The target is a zinc-binding protein from Methanomassiliicoccales.

Target sequence: MSEEVDVVICSGYSPGARVLRAAVREASKKERIRMVTVAPALAEIPKAVEEMRALAGRCVVVVDGCEGFCGLQTLMRYGVNPVGKLMLNQYAMVSDKAVQLESEKIVKLVQEARSKCGKA

Starting nanobody (the binder), numbered sequentially along the chain: QVQLQESGGGLVQAGGSLRLSCAVSGSIYSIELMGWYRQAPGKQREFVASITSAGDTNYRDSVKGRFTISRDNAKNTVYLQMNSLKPEDTAVYYCNALNVGSKEVSPIDSYWGQGTQVTVSS

Structure prediction before any mutation:
């Protein structure tokens, strides 16, 4: 059975973030994926903090912007070591083409992550 | 092959200072994040501090104000200045470096040092 991969994303409601969320849902049709967002843990919501800590030892990838490394720094704070990264693209609007393009990248990211995690 | 070499650990009295260093060598393309974790006997390894290639830092709350992380990007070396040390800081300290590719979809390779012992006596 294929190993589930956790896709950690930064919060936000920009068109790029909305494209990303839709793309993760599309990729989930082909791959076993769980979407995890960092905003609830940054707000110190207890259940979200527990979920972040539970990522330790799991196969984790991160979608992060180019400059702040918001997701990556948050994962390090909770002792989670992701094995792959997708660069968060900026989009002016949500479109089916953008969602499809990003979904293909997420599938690639997840497949490569599963291979790296399987080597352990 | 990437290797991390820690140095600077030791035995110090409470209130004292130590400076840890970790140099990254080998085939390195981009070390975006470097940091320190620590592990006391019988406990889980815990985050201490991290620093990005742009100089943005993050600290465990219990060490803020006492520890300072810095890096020399030209040498791919990270430092942890530890002041006002407490017996609770006693642990093996591990250097961690994340090699992150520059492509849109990139692997993250995580490298760890062998650890350096820090012992703070009361």
């Amino acid at each position: 059975m294929s190993e589930e991969v956790d896709v950690v994303i930064c919060s936000g409601y920009s068109p790029g973030a909305r494209v990303l969320r839709a793309a993760v849902r599309e990729a989930s049709k082909k791959e076993r994926i769980r979407m995890v967002t960092v905003a609830p843990a940054l707000a110190e919501i207890p259940k979200a903090v527990e979920e972040m800590r539970a990522l330790a030892g799991r196969c984790v990838v991160v979608v992060d912007g180019c400059e702040g490394f918001c997701g990556l720094q948050t994962l390090m704070r909770y002792g989670v070591n992701p094995v792959g990264k997708l660069m968060l693209n900026q989009y002016a609007m949500v479109s089916d083409k953008a969602v499809q393009l990003e979904s293909e990248k997420i599938v690639k990211l997840v497949q490569e992550a599963r291979s790296k995690c399987g080597k352990a | 092959q990437v290797q991390l070499q820690e140095s600077g650990g030791g035995l110090v009295q409470a209130g004292g200072s130590l400076r840890l260093s970790c140099a990254v060598s080998g085939s390195i393309y981009s070390i975006e994040l470097m940091g320190w974790y620590r592990q006391a006997p019988g406990k889980q390894r815990e985050f201490v501090a991290s620093i990005t290639s742009a100089g943005d830092t993050n600290y465990r709350d219990s060490v803020k104000g006492r520890f300072t992380i810095s890096r020399d990007n030209a040498k791919n070396t990270v430092y942890l200045q530890m002041n006002s040390l407490k017996p609770e800081d006693t642990a093996v300290y591990y250097c961690n470096a994340l090699n992150v590719g520059s492509k849109e979809v990139s692997p993250i390779d995580s490298y760890w040092g062998q650890g350096t012992q820090v012992t703070v006596s009361s």

All structures and binding outcomes below are computed predictions rather than experimental measurements.

The first variant, Y59F+E104L, has much lower predicted affinity than its parent, the starting design, and no reliable pose. In the parent, CDR2 Tyr59 bonds to target Arg77 through its backbone, which phenylalanine retains. CDR3 Glu104 pairs its backbone with target Met87, hydrogen-bonds to Asn89 and forms a salt bridge with Lys105. Leucine cannot make polar side-chain bonds, so it is the likelier cause.

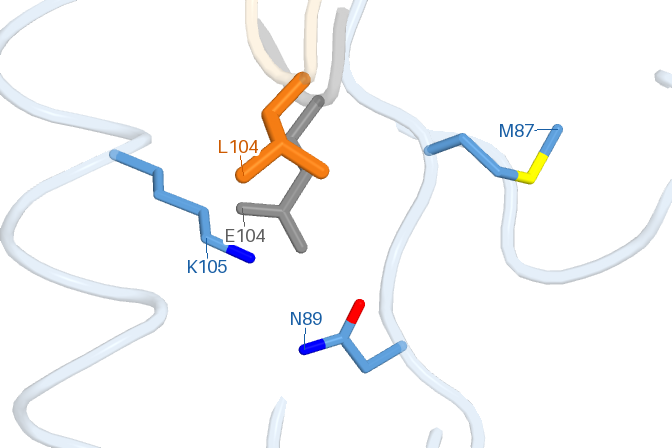
E104L beside target Met87, Asn89 and Lys105, with the old side chain gray, the new one orange and target residues blue. The close-ups each come from a single predicted structure, whose polar contacts are dashed; the text goes by what most predictions agree on, which may be fewer bonds.

N58S+S106I is computed to be strongly unfavorable, leaving the binder's position uncertain. CDR2 Asn58 hydrogen-bonds to target Arg77, which the shorter serine may not reach. CDR3 Ser106 pairs its backbone with target Lys85, and a bulky isoleucine could crowd this approach to the strand.

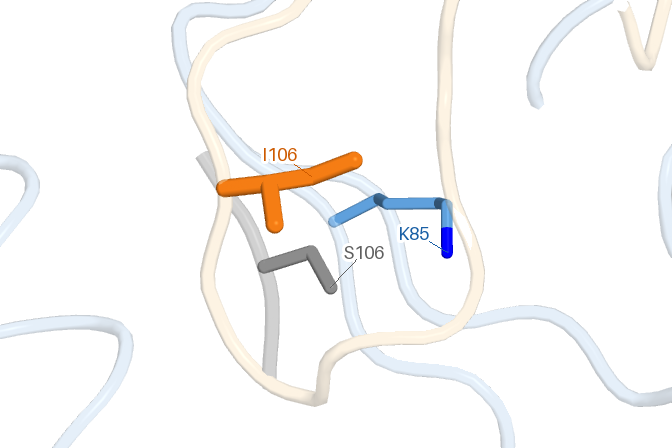
S106I next to target Lys85.

For E32L+N96S, predicted binding is far weaker and no convincing complex forms. CDR1 Glu32 rests against target Phe69, while Asn96 at the base of CDR3 only grazes target Met76. Leucine would seem a reasonable partner for an aromatic ring, so the contacts do not explain the loss.

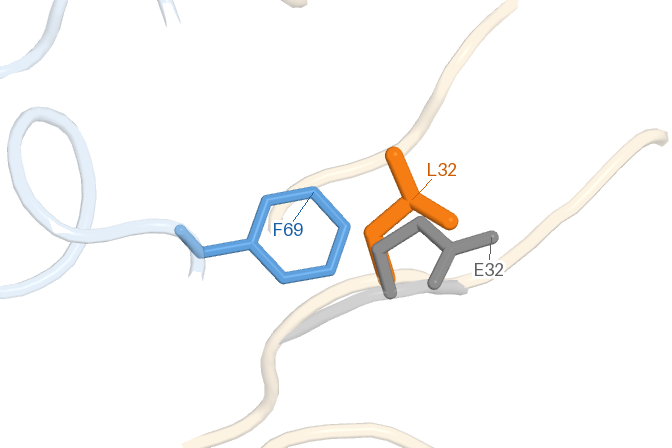
E32L near target Phe69, with the variant overlaid on the parent's pose.

Y59V+E104L is predicted to be very harmful, again without a dependable pose. Leucine once more removes the carboxylate that engages target Lys105, while valine takes an aromatic ring out of CDR2. The repeated E104L is suspect, but each time it accompanies an edit at binder position 59.

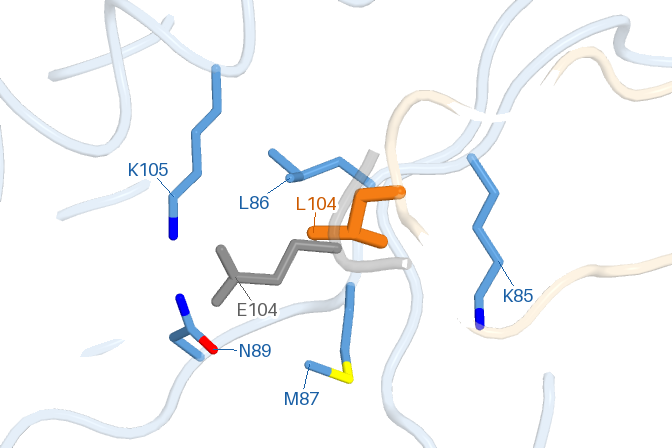
E104L, superimposed on the parent's pose, beside target Met87, Asn89 and Lys105.

The predicted effect of Y59D+V105K is strongly negative, and the binder finds no well-defined placement. CDR3 Val105 lies against Lys105, Lys108 and Leu109 of a target helix, where an added lysine would plausibly be repelled. Aspartate at binder position 59 gains no evident benefit from the nearby target Arg77.

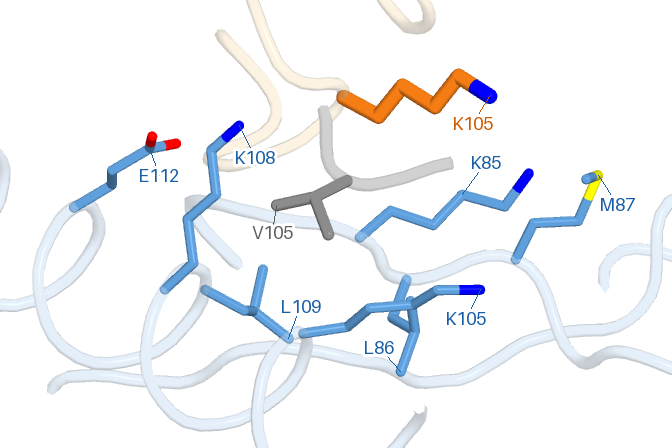
V105K, overlaid on the parent's pose, among target Lys105, Lys108, Leu109 and Glu112.

With N58L+E104I, predicted affinity is much lower, although a pose is retained. Binder Leu58 lies against target Gln73 and Arg77 but lacks the asparagine's hydrogen bond. Binder Ile104 keeps the backbone pairing with target Met87 and touches Lys105, without the salt bridge or the bond to Asn89. Binder Val105 also loses target Lys108. Nonpolar contact appears to be a poor replacement for these polar bonds.

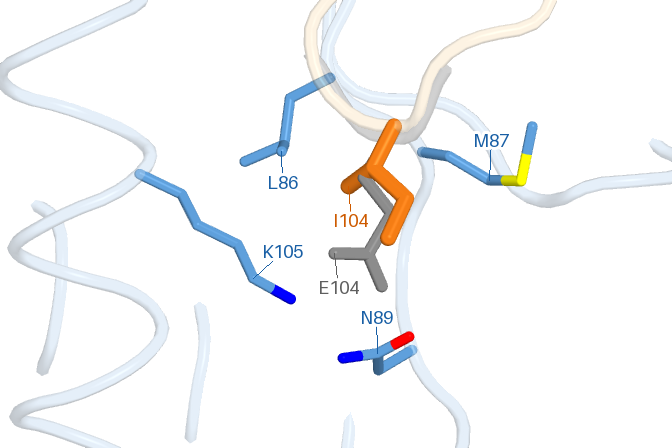
E104I beside target Leu86, Met87, Asn89 and Lys105.

L33P+S50R makes predicted binding far weaker. CDR1 Leu33 covers Leu72, Gln73 and Met76 on a target helix, whereas proline reaches only Met76. Arginine at CDR2 position 50 touches that methionine as serine does, but brings positive charge toward target Arg77. Binder Glu32 loses target Phe69, and framework Tyr37 and Phe47 lose packing against Met76 and Arg77, respectively. The thinner coverage probably outweighs small gains at binder Asn58 and Ser106.

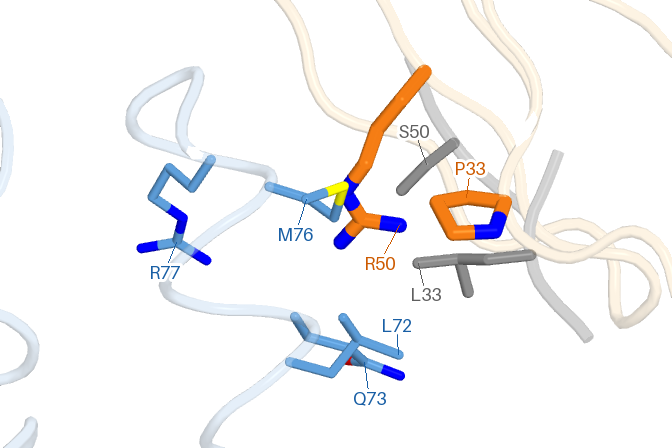
L33P and S50R facing target Leu72, Gln73, Met76 and Arg77.

V105D+I108F is computed to be highly unfavorable and yields no trustworthy pose. CDR3 Ile108 fits against target Leu72 and the stretch from Pro82 to Lys85, pairing its backbone with Val83. Phenylalanine may be too large there. Aspartate at binder position 105 complements the target's lysines in charge but suits its Leu109 poorly.

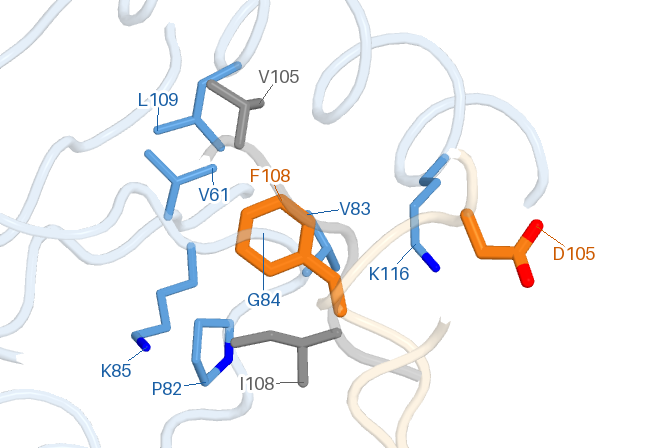
I108F and V105D, placed on the parent's pose, near target Pro82 to Lys85, Leu109 and Lys116.

For L33V+V105P, predicted affinity is higher, and this variant becomes the parent. Binder Val33 keeps target Leu72 and Met76 but releases Gln73, while binder Pro105 keeps target Lys108 and Leu109 but releases Lys105. Binder Glu32 gains a salt bridge with target Lys85, Thr52 reaches target Phe69, and the Asp56 backbone bonds to target Gln73.

The smaller valine may let CDR1 and CDR2 settle differently, and proline may stiffen CDR3, though neither edit is isolated. Binder Glu104 loses its backbone pairing with target Met87 and its salt bridge to Lys105, so these bonds appear dispensable.

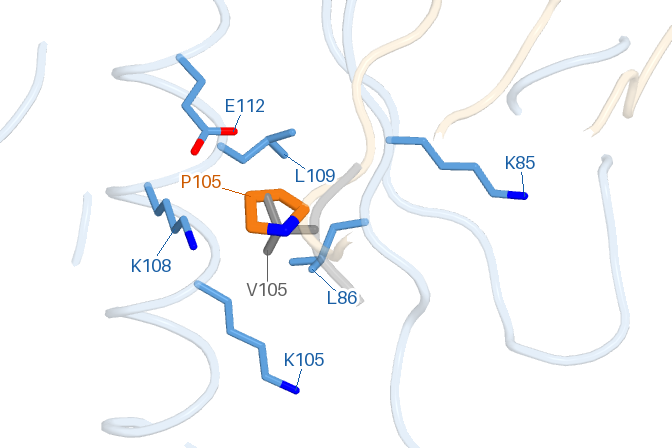
V105P against target Lys105, Lys108, Leu109 and Glu112.

T52S+V100E has a negative predicted effect relative to the new parent. CDR2 Thr52 contacts target Phe69 and Gln73, whereas serine touches Gly68 and bonds to the Glu67 backbone. At CDR3 position 100, glutamate turns a glancing contact with target Lys85 into a backbone hydrogen bond, without a salt bridge. Despite gains at binder Val33 and Asn58, binder Tyr37 and Asn96 both lose target Met76, which may account for the decline.

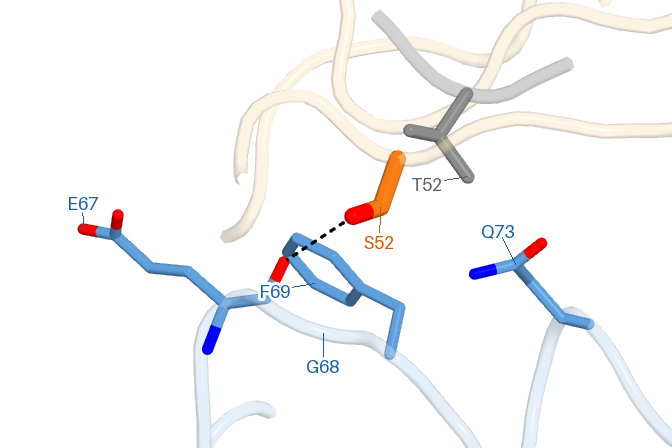
T52S near target Glu67, Gly68, Phe69 and Gln73.

Predicted binding is weaker with E104T+P107L. In the parent, binder Glu104 lies against target Met87 and bonds to its backbone, whereas threonine merely brushes Leu86. CDR3 Pro107 makes little contact, and leucine extends to target Glu112 and Lys116. That gain comes with losses elsewhere, as binder Tyr37 and Asn96 lose packing on target Met76 and binder Pro105 leaves target Lys108.

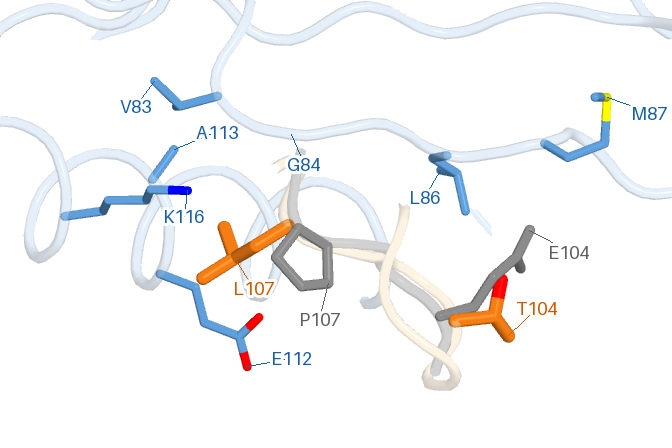
P107L and E104T beside target Leu86, Met87, Glu112 and Lys116.

S50V+N96W is predicted to be severely harmful, with no credible pose. In the parent, binder Ser50 hydrogen-bonds to target Gln73, and both it and binder Asn96 touch target Met76. Valine lacks the hydroxyl, and tryptophan probably overfills the space around the methionine.

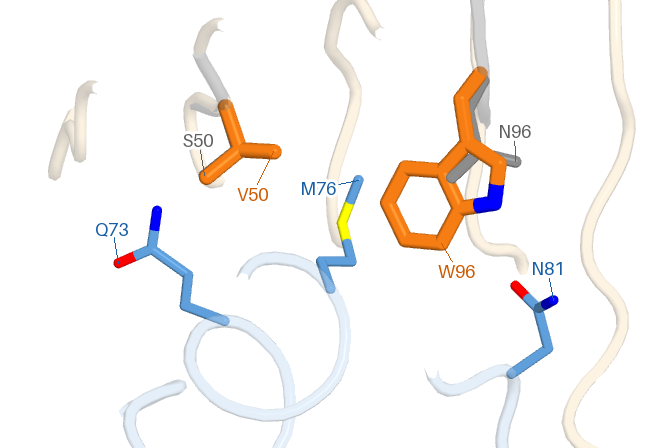
S50V and N96W, overlaid on the parent's pose, around target Gln73, Met76 and Asn81.

V33I+G35Y lowers predicted affinity sharply and leaves the pose unresolved. CDR1 Val33 contacts target Leu72 and Met76, and nearby Gly35 just reaches Met76. Isoleucine is a modest enlargement at a position that has already held leucine, so crowding by the tyrosine is the more plausible explanation.

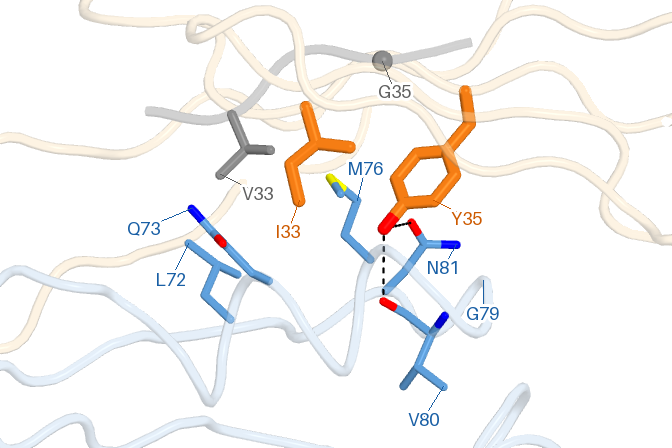
V33I and G35Y near target Leu72, Gln73, Met76 and Asn81.

For S106D+I108L, the predicted effect is strongly negative and no reliable complex emerges. Binder Ser106 and Ile108 pair their backbones with target Lys85 and Val83, and the Ile108 backbone also bonds to target Lys116. Aspartate and leucine both favor extended strands less than isoleucine does, and leucine branches differently, so either edit could disturb the pairing.

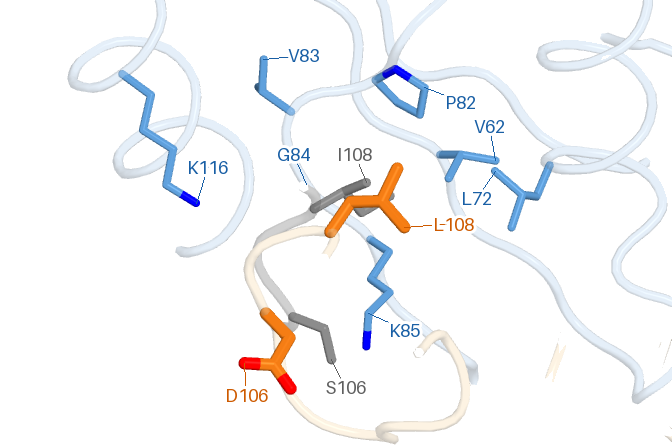
I108L and S106D along target Pro82, Val83, Gly84 and Lys85.

S50E+P107G is computed to be very unfavorable, leaving the binder without a settled position. Glutamate replaces the small serine that bonds to target Gln73 and may bury a charge against Met76. Binder Pro107 only skims target Val83, Gly84 and Lys116, but glycine could loosen CDR3 between its strand-pairing residues.

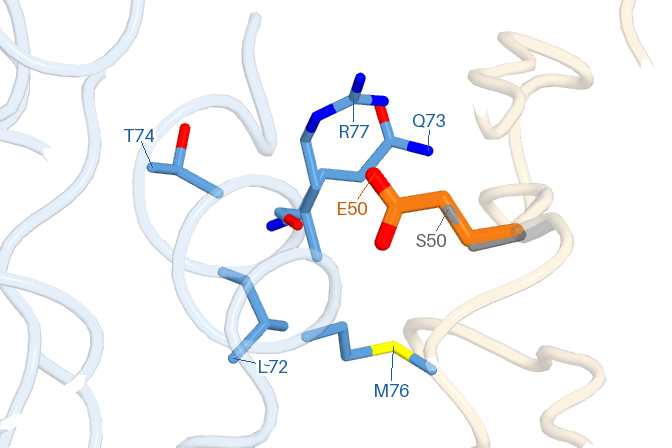
S50E, superimposed on the parent's pose, near target Gln73, Met76 and Arg77.

With E32N+P107L, predicted binding is stronger, and both edits pass into the parent. CDR1 Asn32 stays against target Phe69 but gives up the salt bridge with Lys85. Binder Leu107 again reaches target Glu112 and Lys116, whose long side chains offer nonpolar surface.

The pose shifts. Binder Val33 exchanges target Leu72 for Phe69, and binder Asn58 bonds to the target Gln73 backbone. Binder Tyr37 and Tyr59 lose their hydrogen bonds to target Met76 and Arg77, and framework Lys64 approaches the like-charged Arg77. Since P107L also occurs in a variant with weaker predicted binding, the outcome seems to depend on its partner edit.

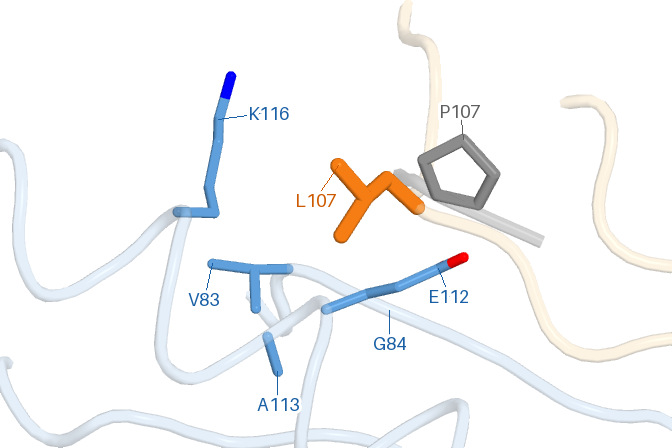
P107L beside target Val83, Gly84, Glu112, Ala113 and Lys116.

V33T+V100Q has far lower predicted affinity than this parent and no dependable pose. Binder Val33 now contacts target Phe69 and Met76, and binder Val100 lies against target Phe69, Leu72 and Lys85. Both edits put polar groups onto a largely hydrophobic patch, probably at a cost in desolvation.

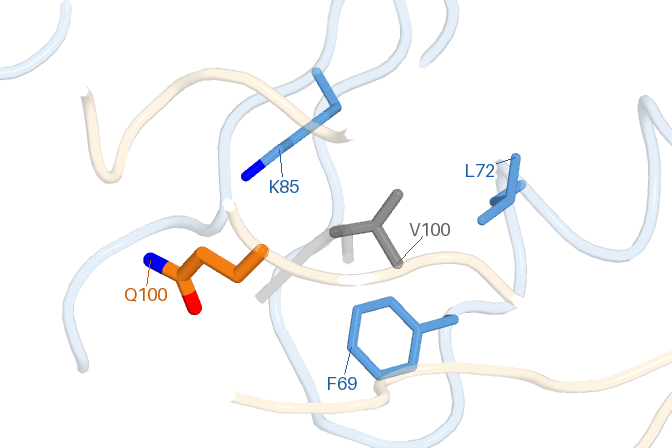
V100Q, overlaid on the parent's pose, beside target Phe69, Leu72 and Lys85.

T57Q+P105H is predicted to be markedly harmful. CDR2 Thr57 grazes target Gln73, and glutamine makes no lasting contact. Binder His105 keeps target Lys108 and Leu109, releases Lys105 and adds a hydrogen bond to Glu112. Salt bridges form from binder Glu104 and Asp109 to target Lys105 and Lys116, respectively. However, binder Asn58 loses its bond to target Gln73, Val100 leaves target Leu72, and Ser102 loses backbone pairing with target Met87. These losses apparently outweigh the new polar bonds.

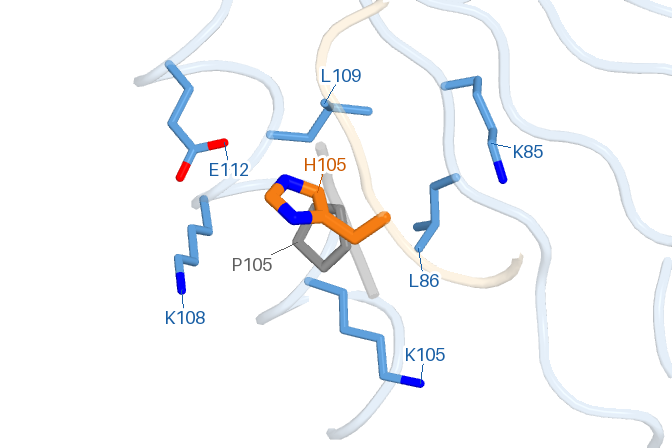
P105H among target Lys105, Lys108, Leu109 and Glu112.

The best design overall is E32N+L33V+V105P+P107L, which has a confidently modelled interface and much higher predicted affinity than the starting nanobody.

Final sequence: QVQLQESGGGLVQAGGSLRLSCAVSGSIYSINVMGWYRQAPGKQREFVASITSAGDTNYRDSVKGRFTISRDNAKNTVYLQMNSLKPEDTAVYYCNALNVGSKEPSLIDSYWGQGTQVTVSS

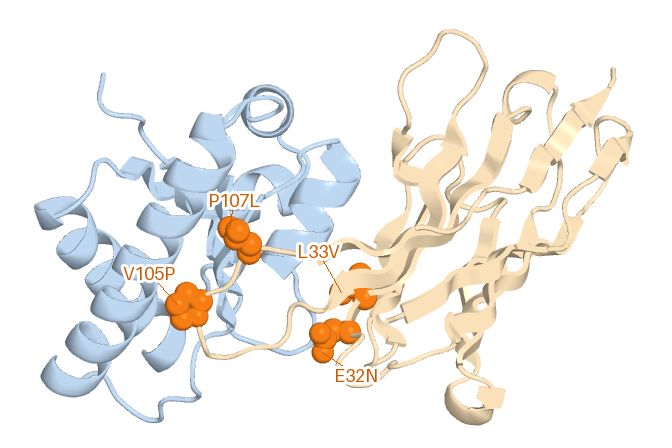
The final complex, with the target pale blue, the binder pale orange and side chains that differ from the start shown as orange spheres.

The predictions favor a binder that covers the target's Phe69, Leu72 and Met76 with closely fitting nonpolar groups. Binder Val33, Leu98 and Val100 supply these, together with framework Tyr37 and Phe47. Residues around target Met76, at binder positions 35, 50 and 96, appear to need small side chains. Ser50, Asn58 and the Asp56 backbone hydrogen-bond to target Gln73, Thr52 and Asn32 lie against target Phe69, and framework Asp61 forms a salt bridge with target Arg77.

The predictions also favor a CDR3 that follows the target strand, with the backbones of binder Ser102, Ser106 and Ile108 paired to target Met87, Lys85 and Val83. Serine at 106 and isoleucine at 108 are best retained. A compact nonpolar residue at binder position 105 suits the target helix around Lys108 and Leu109, and leucine at 107 extends coverage to target Glu112 and Lys116. Every variant that replaces binder Glu104 has weaker predicted binding, although its salt bridge is absent from the final model.

The predictions argue against bulk or charge beside target Met76, polar groups on the Phe69 patch, charged residues at binder position 105, and trading packing or backbone pairing for exposed salt bridges. Because every variant carries paired edits, these preferences for individual positions remain inferences.